Sequence variants of a minibinder against a methionine sulfoxide reductase

The starting design is a 93-residue minibinder that sets a strand, two helices and a loop against a eukaryotic peptide-methionine (R)-S-oxide reductase. All structures and changes in binding described here come from computation, not experiment.

Target sequence: MSSQTTNNNQTQSTVHVQKTEEEWRQELSPERYHILREKGTEMAGTGKYERHKDTGTYLCGACNAELYKSEHKFSSGCGWPAFYDALPNAVSRNVDTSHGMKRTEITCSNCGGHLGHVFQGEGWKFTPADERHCVNSLSLKFQKPDGTVDDSV

Starting design: QSILDYITIKIERKIDEDEEDGEEYFEIILTLIKDGKEFTAPMRFVIEEAGGNYGSLFDFLDYFAEQNPEITEEQFVELFERLKKKYEEAINQ

Computed backbone of the complex, before any changes:
């Protein structure tokens, strides 16, 4: 509720894909629109990619930009897909101070779609980098090595 | 009086028997029961050694609050502190 149209204008001005919210609403399922455009959070443990381990590429669920490779995905056990790194220039970071706690939002650099949050310095010793991109499954599509894209929610 | 009086936090340690080595995790359940209606949100949370960053618990609470819009900003912050406290108690057992 606290999200302002002003923030959306700033994000819109820096992205490559320029669509109205009405256009996005018509193109995206209601579930994807809520997450990607209204900055919602999917229920923990319900996302199709939470425990997904297949080899391939994760795309933005709105604009199909390549965001993450499967080799950067790891099991964090936190109920959402987790990645320790993104493809070069694929995601943008924004300060989020909602509820009096500072978090770093991550968005698709191509369209501004909300992905989730990135956490740094958690002290995990199991990944090559000390970052965890915590991403909604509904923000993603999966592309297999043969190029086939699963667009289902 | 507060909506928080109608919210229960339960944390149970469980084993995921579908994993090769029987991975331990916490199941965290938030339940709101008020005026004869019940809303329940679960989360699985693998036991972690890392301190200080509760981002996924915060995200879980974001979801819960989206589904229960009468929760005020002040109540959200208090609920988060309660959730952190219960989680810390559970990991120390």
């Amino acid at each position: 509720m606290s999200s302002q149209t002003t923030n959306n204008n700033q994000t819109q001005s820096t992205v490559h894909v320029q669509k109205t919210e009405e256009e996005w609403r018509q193109e995206l399922s209601p579930e994807r629109y809520h997450i990607l455009r209204e900055k919602g959070t999917e229920m923990a443990g319900t996302g199709k990619y939470e425990r997904h381990k297949d080899t391939g590429t994760y795309l933005c669920g709105a604009c199909n930009a390549e965001l993450y490779k499967s080799e950067h995905k790891f099991s964090s056990g936190c109920g959402w897909p987790a990645f320790y790194d993104a493809l070069p220039n694929a995601v943008s970071r924004n300060v989020d101070t909602s509820h009096g706690m500072k978090r770093t939002e991550i968005t698709c650099s191509n369209c501004g779609g909300h992905l989730g949050h990135v956490f740094q310095g958690e002290g995990w010793k199991f990944t090559p980098a000390d970052e965890r991109h915590c991403v909604n499954s509904l923000s993603l599509k999966f592309q297999k090595p043969d190029g086939t894209v699963d667009d289902s929610v | 009086q507060s909506i928080l009086d109608y919210i229960t936090i339960k944390i149970e340690r469980k084993i995921d028997e579908d994993e090769e080595d029987g991975e331990e995790y916490f199941e965290i359940i938030l339940t709101l029961i008020k005026d004869g209606k019940e809303f329940t949100a679960p989360m699985r949370f693998v036991i972690e050694e890392a301190g200080g960053n509760y981002g996924s618990l915060f995200d879980f609470l974001d979801y819960f609050a989206e589904q229960n819009p009468e929760i005020t900003e002040e109540q959200f912050v208090e609920l988060f502190e309660r959730l952190k406290k219960k989680y810390e108690e559970a990991i120390n057992q």

The binder's first helix lies across the middle of the site. Its Ser56 touches target Cys78 and hydrogen bonds to target Arg132, Asp59 and Asp62 form salt bridges with target Arg103, and Tyr63 rests on target Met43. On one side, Val46 in the binder's third strand makes a backbone hydrogen bond with target Gly77. On the other, the second helix meets target His99 and Met101.

1. Glu19Phe leaves predicted binding about the same. This binder loop residue trades a salt bridge with target Arg51 for packing against the same arginine. Either the ring compensates or the salt bridge contributes little, and the starting design remains the best so far.

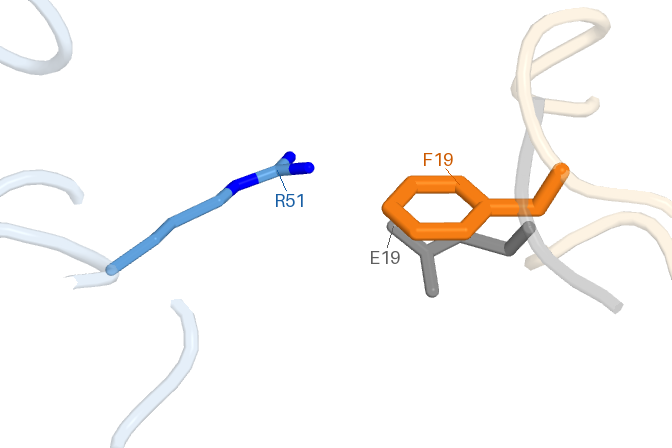
Glu19Phe beside target Arg51, with the old side chain in gray, the new one in orange and target residues in blue. Each close-up shows one of several predicted models, with close polar atoms joined by dashes; the text counts only contacts that most of the models share.

2. Ser56Gln with Tyr63Trp makes predicted binding far weaker, and neither is kept. Both positions face the target from the first helix, but the variant cannot be placed reliably, so its contacts are unknown. Larger side chains may crowd target Cys78 and Met43, though either mutation could be responsible.

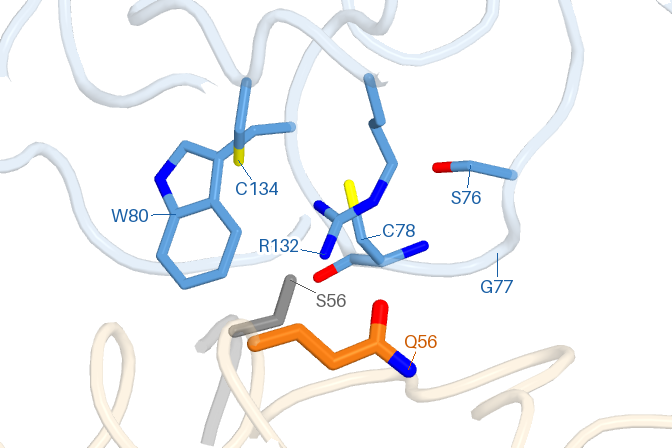
Ser56Gln with nearby target residues, including Cys78, Trp80 and Arg132.

3. With Tyr63Met alone, predicted binding is weaker, so tyrosine stays. The modelled placement is too uncertain to show what replaces the contact with target Met43. Aromatic rings pair well with methionine, and a flexible chain may be a poor substitute for that flat surface.

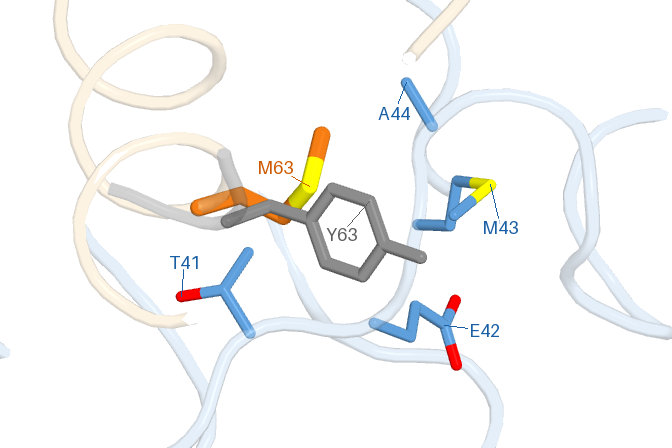
Tyr63Met near target Thr41, Glu42, Met43 and Ala44.

4. Ile15Tyr has no clear effect on predicted binding and is not carried forward. Neither side chain at this first-strand position holds a consistent contact with the target. Elsewhere, binder Met43 loses touch with target Trp80 at no apparent cost.

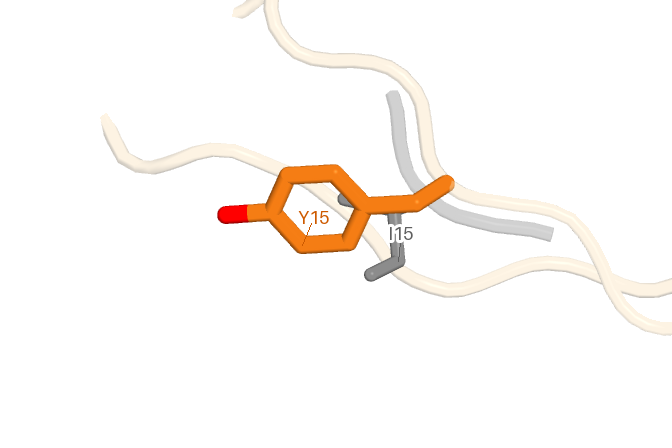
Ile15Tyr, with no target residue near enough to draw.

5. Arg44His and Gly51Lys together leave predicted binding essentially unchanged. On the third strand, histidine replaces a positive charge near target Arg51 with a hydrogen bond to it, and adds a backbone bond to target Gly77. Binder Lys51 lacks the glycine's faint contact with target Glu122, and binder Glu73 loses its bond to the backbone of target His99. Gains and losses may cancel, and the pair is dropped.

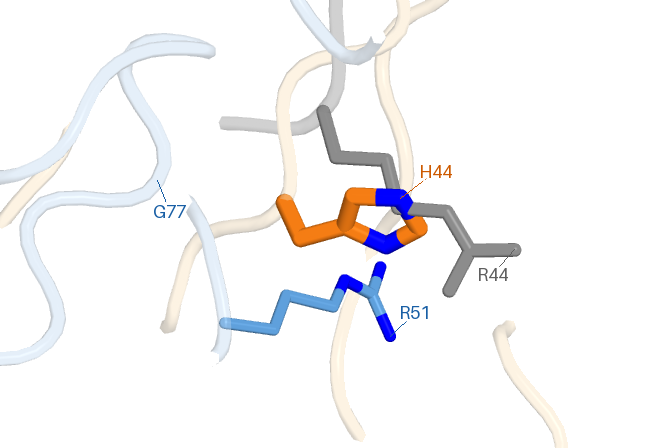
Arg44His with target Arg51 and Gly77.

6. Gly52Ser plus Glu70Ser gives similar predicted binding, so the starting design still leads. Binder Ser52, early in the first helix, gains a backbone hydrogen bond with target Glu122, which seems insufficient to matter here. Binder loop position 70 has no lasting target contact either way.

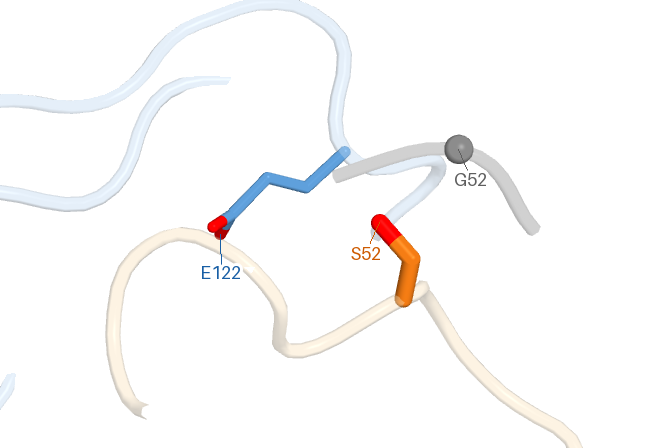
Gly52Ser next to target Glu122.

7. Asp59Trp makes predicted binding far stronger and becomes the best design so far. The aspartate on the first helix touches target Trp80 and pairs with target Arg103. Tryptophan gives up that salt bridge but nestles among target Thr41, Trp80, Gly116, Phe119, Cys134, Val135 and Asn136, and hydrogen bonds to target His117. The likely explanation is that this pocket, lined partly with aromatic rings, suits a large hydrophobic group much better than a short charged one, which is costly to strip of water.

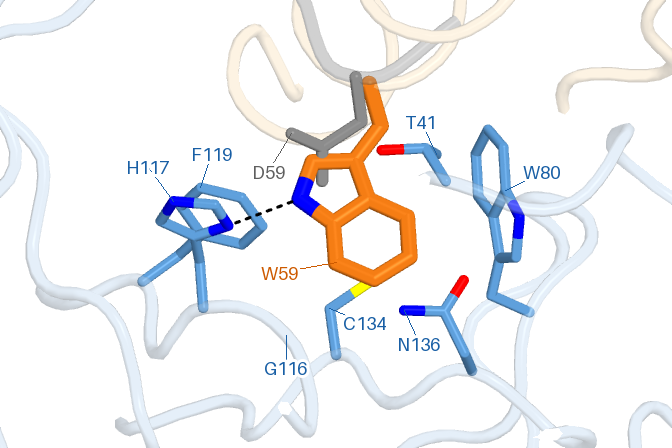
Asp59Trp among target residues including Trp80, His117, Phe119 and Cys134.

8. Adding Met43Ala and Phe76Leu to the Trp59 design gives much weaker predicted binding, and both are discarded. Binder Met43 reaches from the third strand to target Ala44, Cys78 and Trp80, whereas alanine only grazes the first of these. Leu76 on the second helix retains the contact with target His99. Lost methionine packing is the more visible suspect, but the pair does not isolate it.

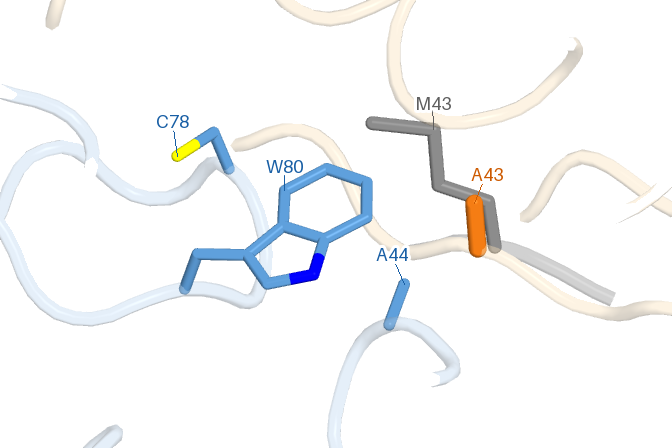
Binder Met43Ala with target Ala44, Cys78 and Trp80.

9. Ser56Val with Tyr63Glu sharply weakens predicted binding, so neither is retained. No dependable placement emerges from which to read new contacts. Chemically, valine lacks the hydroxyl that bonds to target Arg132, and glutamate would offer a charge where target Met43 otherwise meets a ring. Either could hurt.

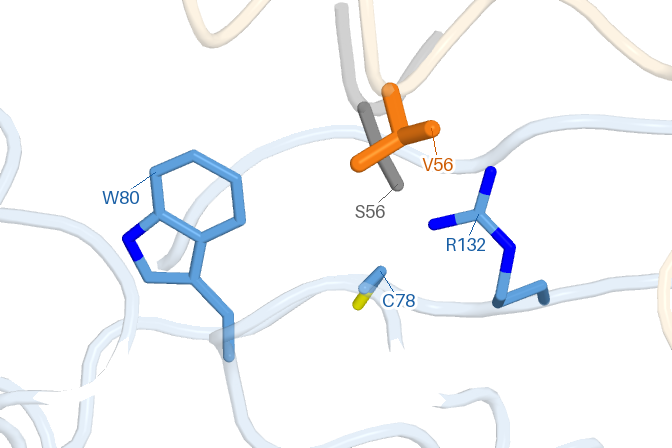
Ser56Val near target Cys78, Trp80 and Arg132.

10. With Phe45Ile and Gly52Asn, predicted binding is stronger, and both join Trp59 in the best design so far. Binder Asn52 lies against target Glu122 and makes a backbone hydrogen bond with it. On the third strand, Ile45 only brushes target Gly77 and Cys78, where phenylalanine sits against the cysteine. Binder Tyr63 also picks up target Thr41, while binder Asn53 loses a hydrogen bond to target Arg132. Serine makes the same backbone bond in design 6 without benefit, so extra packing or a subtly different fit may matter more. Neither mutation can be credited alone.

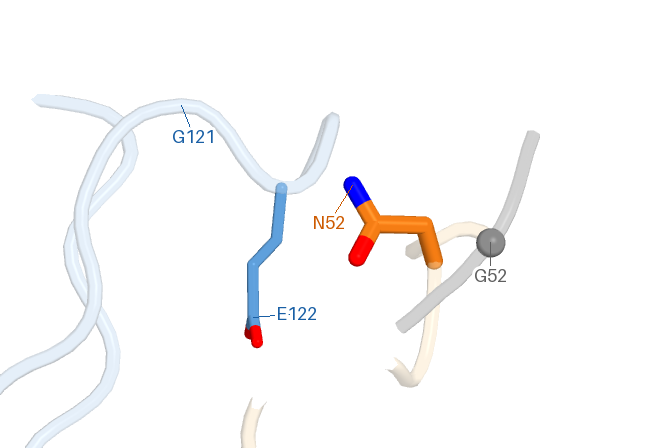
Gly52Asn beside target Gly121 and Glu122.

11. Trp59Met and Glu73Thr leave predicted binding roughly level with the best design so far, and are not adopted. Methionine still reaches target Trp80, Phe119 and Cys134, though it loses the other pocket contacts, including the bond to target His117. Binder Thr73 touches target His99 without the glutamate's hydrogen bonds. This suggests that hydrophobic filling of the pocket counts for more than these polar interactions.

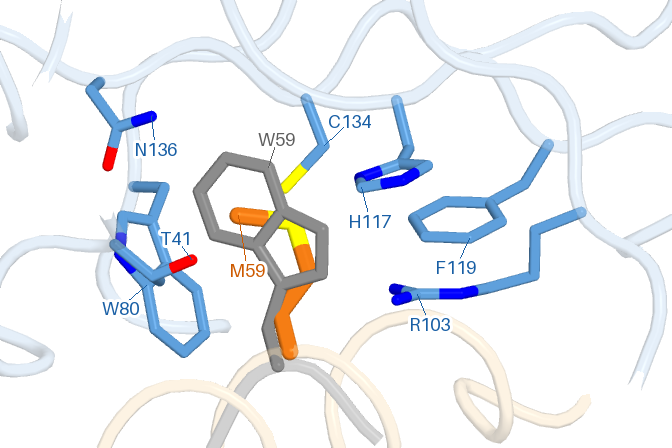
Trp59Met among target residues including Trp80, His117, Phe119 and Cys134.

12. Pro42Phe combined with Ser56Tyr is predicted to bind far more weakly and is set aside. Phe42 on the third strand touches target Met43, as proline does. Binder Tyr56 contacts target Cys78 and Trp80 but loses the bond to target Arg132. Nearby contacts rearrange, with binder Asn52 losing its backbone bond to target Glu122 and binder Met43 leaving target Cys78. The added bulk may shift the helix, although the two mutations cannot be separated.

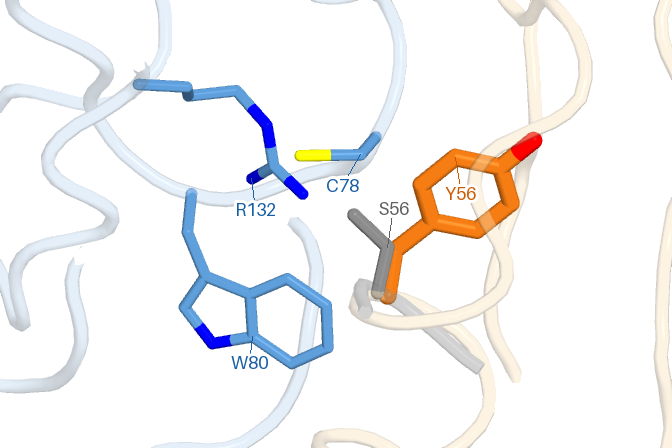
Ser56Tyr with target Cys78, Trp80 and Arg132.

13. Glu19Arg and Gly55Tyr produce little change in predicted binding, and neither is kept. Binder Arg19 puts a positive charge near target Arg51 in place of a salt bridge. Tyr55 on the first helix settles against target Met101, Phe119 and Glu122, in a region glycine hardly reaches. New packing may offset repulsion, or both effects may be small.

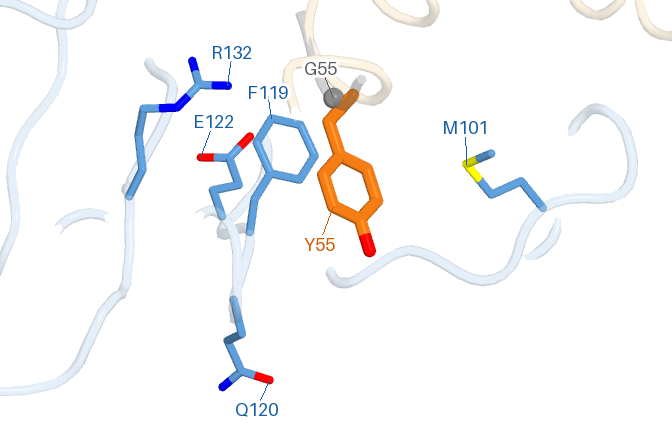
Gly55Tyr with target residues including Met101, Phe119 and Glu122.

14. For Arg44Tyr with Tyr63Ser, predicted binding is much weaker, and the best design so far stands. Binder position 44 only skims the target loop from Gly77 to Gly79 with either residue. Ser63 still touches target Thr41 and Met43, while binder Pro42 loses that methionine. These contacts do not fully explain so large a drop, but a need for the ring at position 63 would fit design 3.

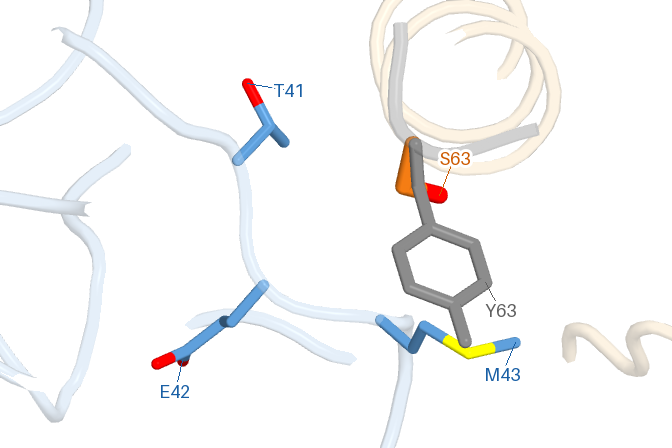
Tyr63Ser near target Thr41, Glu42 and Met43.

15. Gly51Pro and Phe58Ile strengthen predicted binding, and both are kept. Binder Pro51 has only a glancing contact with target Glu122. Ile58 on the first helix holds target Met101 and Arg103 but lets go of His99. Binder Phe76 gains target Met101, and binder Met43 loses target Ala44 and Cys78. The contacts offer no clear explanation. Proline might steady the start of the helix, or isoleucine might let the second helix sit closer.

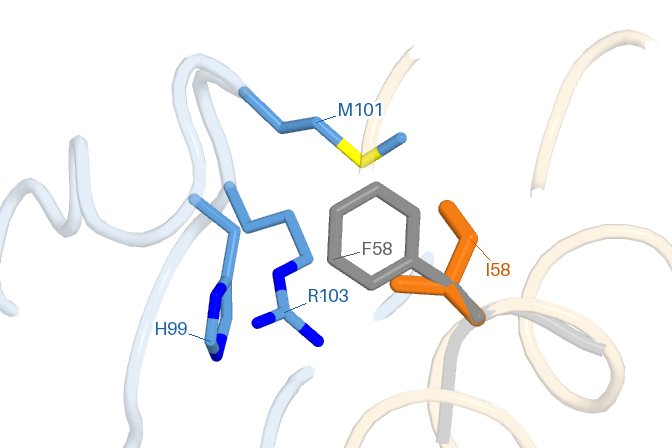
Phe58Ile with target His99, Met101 and Arg103.

Design 15 is the best overall. It carries Phe45Ile, Gly51Pro, Gly52Asn, Phe58Ile and Asp59Trp, has a confidently modelled interface, and is predicted to bind far more strongly than the start.

Final design: QSILDYITIKIERKIDEDEEDGEEYFEIILTLIKDGKEFTAPMRIVIEEAPNNYGSLIWFLDYFAEQNPEITEEQFVELFERLKKKYEEAINQ

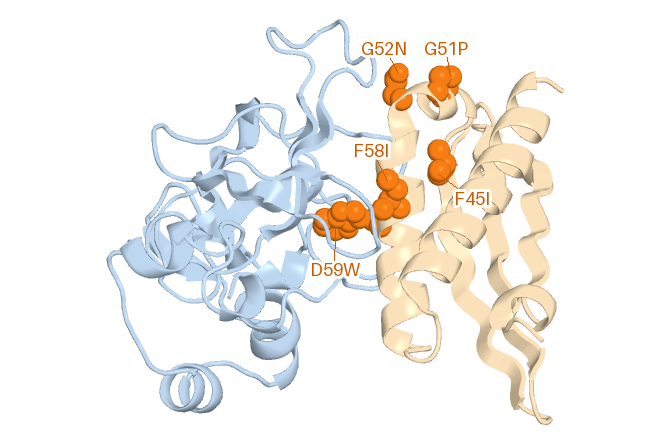
The final complex, with the target in pale blue, the binder in pale orange and side chains that differ from the start as orange spheres.

Above all, the predictions favor a large hydrophobic side chain at binder position 59, reaching target Trp80, Phe119 and Cys134. Tryptophan is best supported, and methionine appears workable. They also favor Tyr63 against target Met43 and a small, hydrogen-bonding Ser56 by target Cys78 and Arg132. Every design that replaces either fares worse, although position 56 only changes alongside another mutation.

Around that center, the favored design keeps Val46 bonded to the backbone of target Gly77, Asp62 paired with target Arg103, and hydrophobic Ile58, Phe76 and Phe80 around target Met101. Ile45 with Asn52, and Pro51 with Ile58, are supported only as pairs. The predictions argue against aspartate at binder position 59, losing the ring at 63 and, less certainly, adding bulk at 56 or trimming binder Met43. Changing the charge at binder position 19 appears to offer little.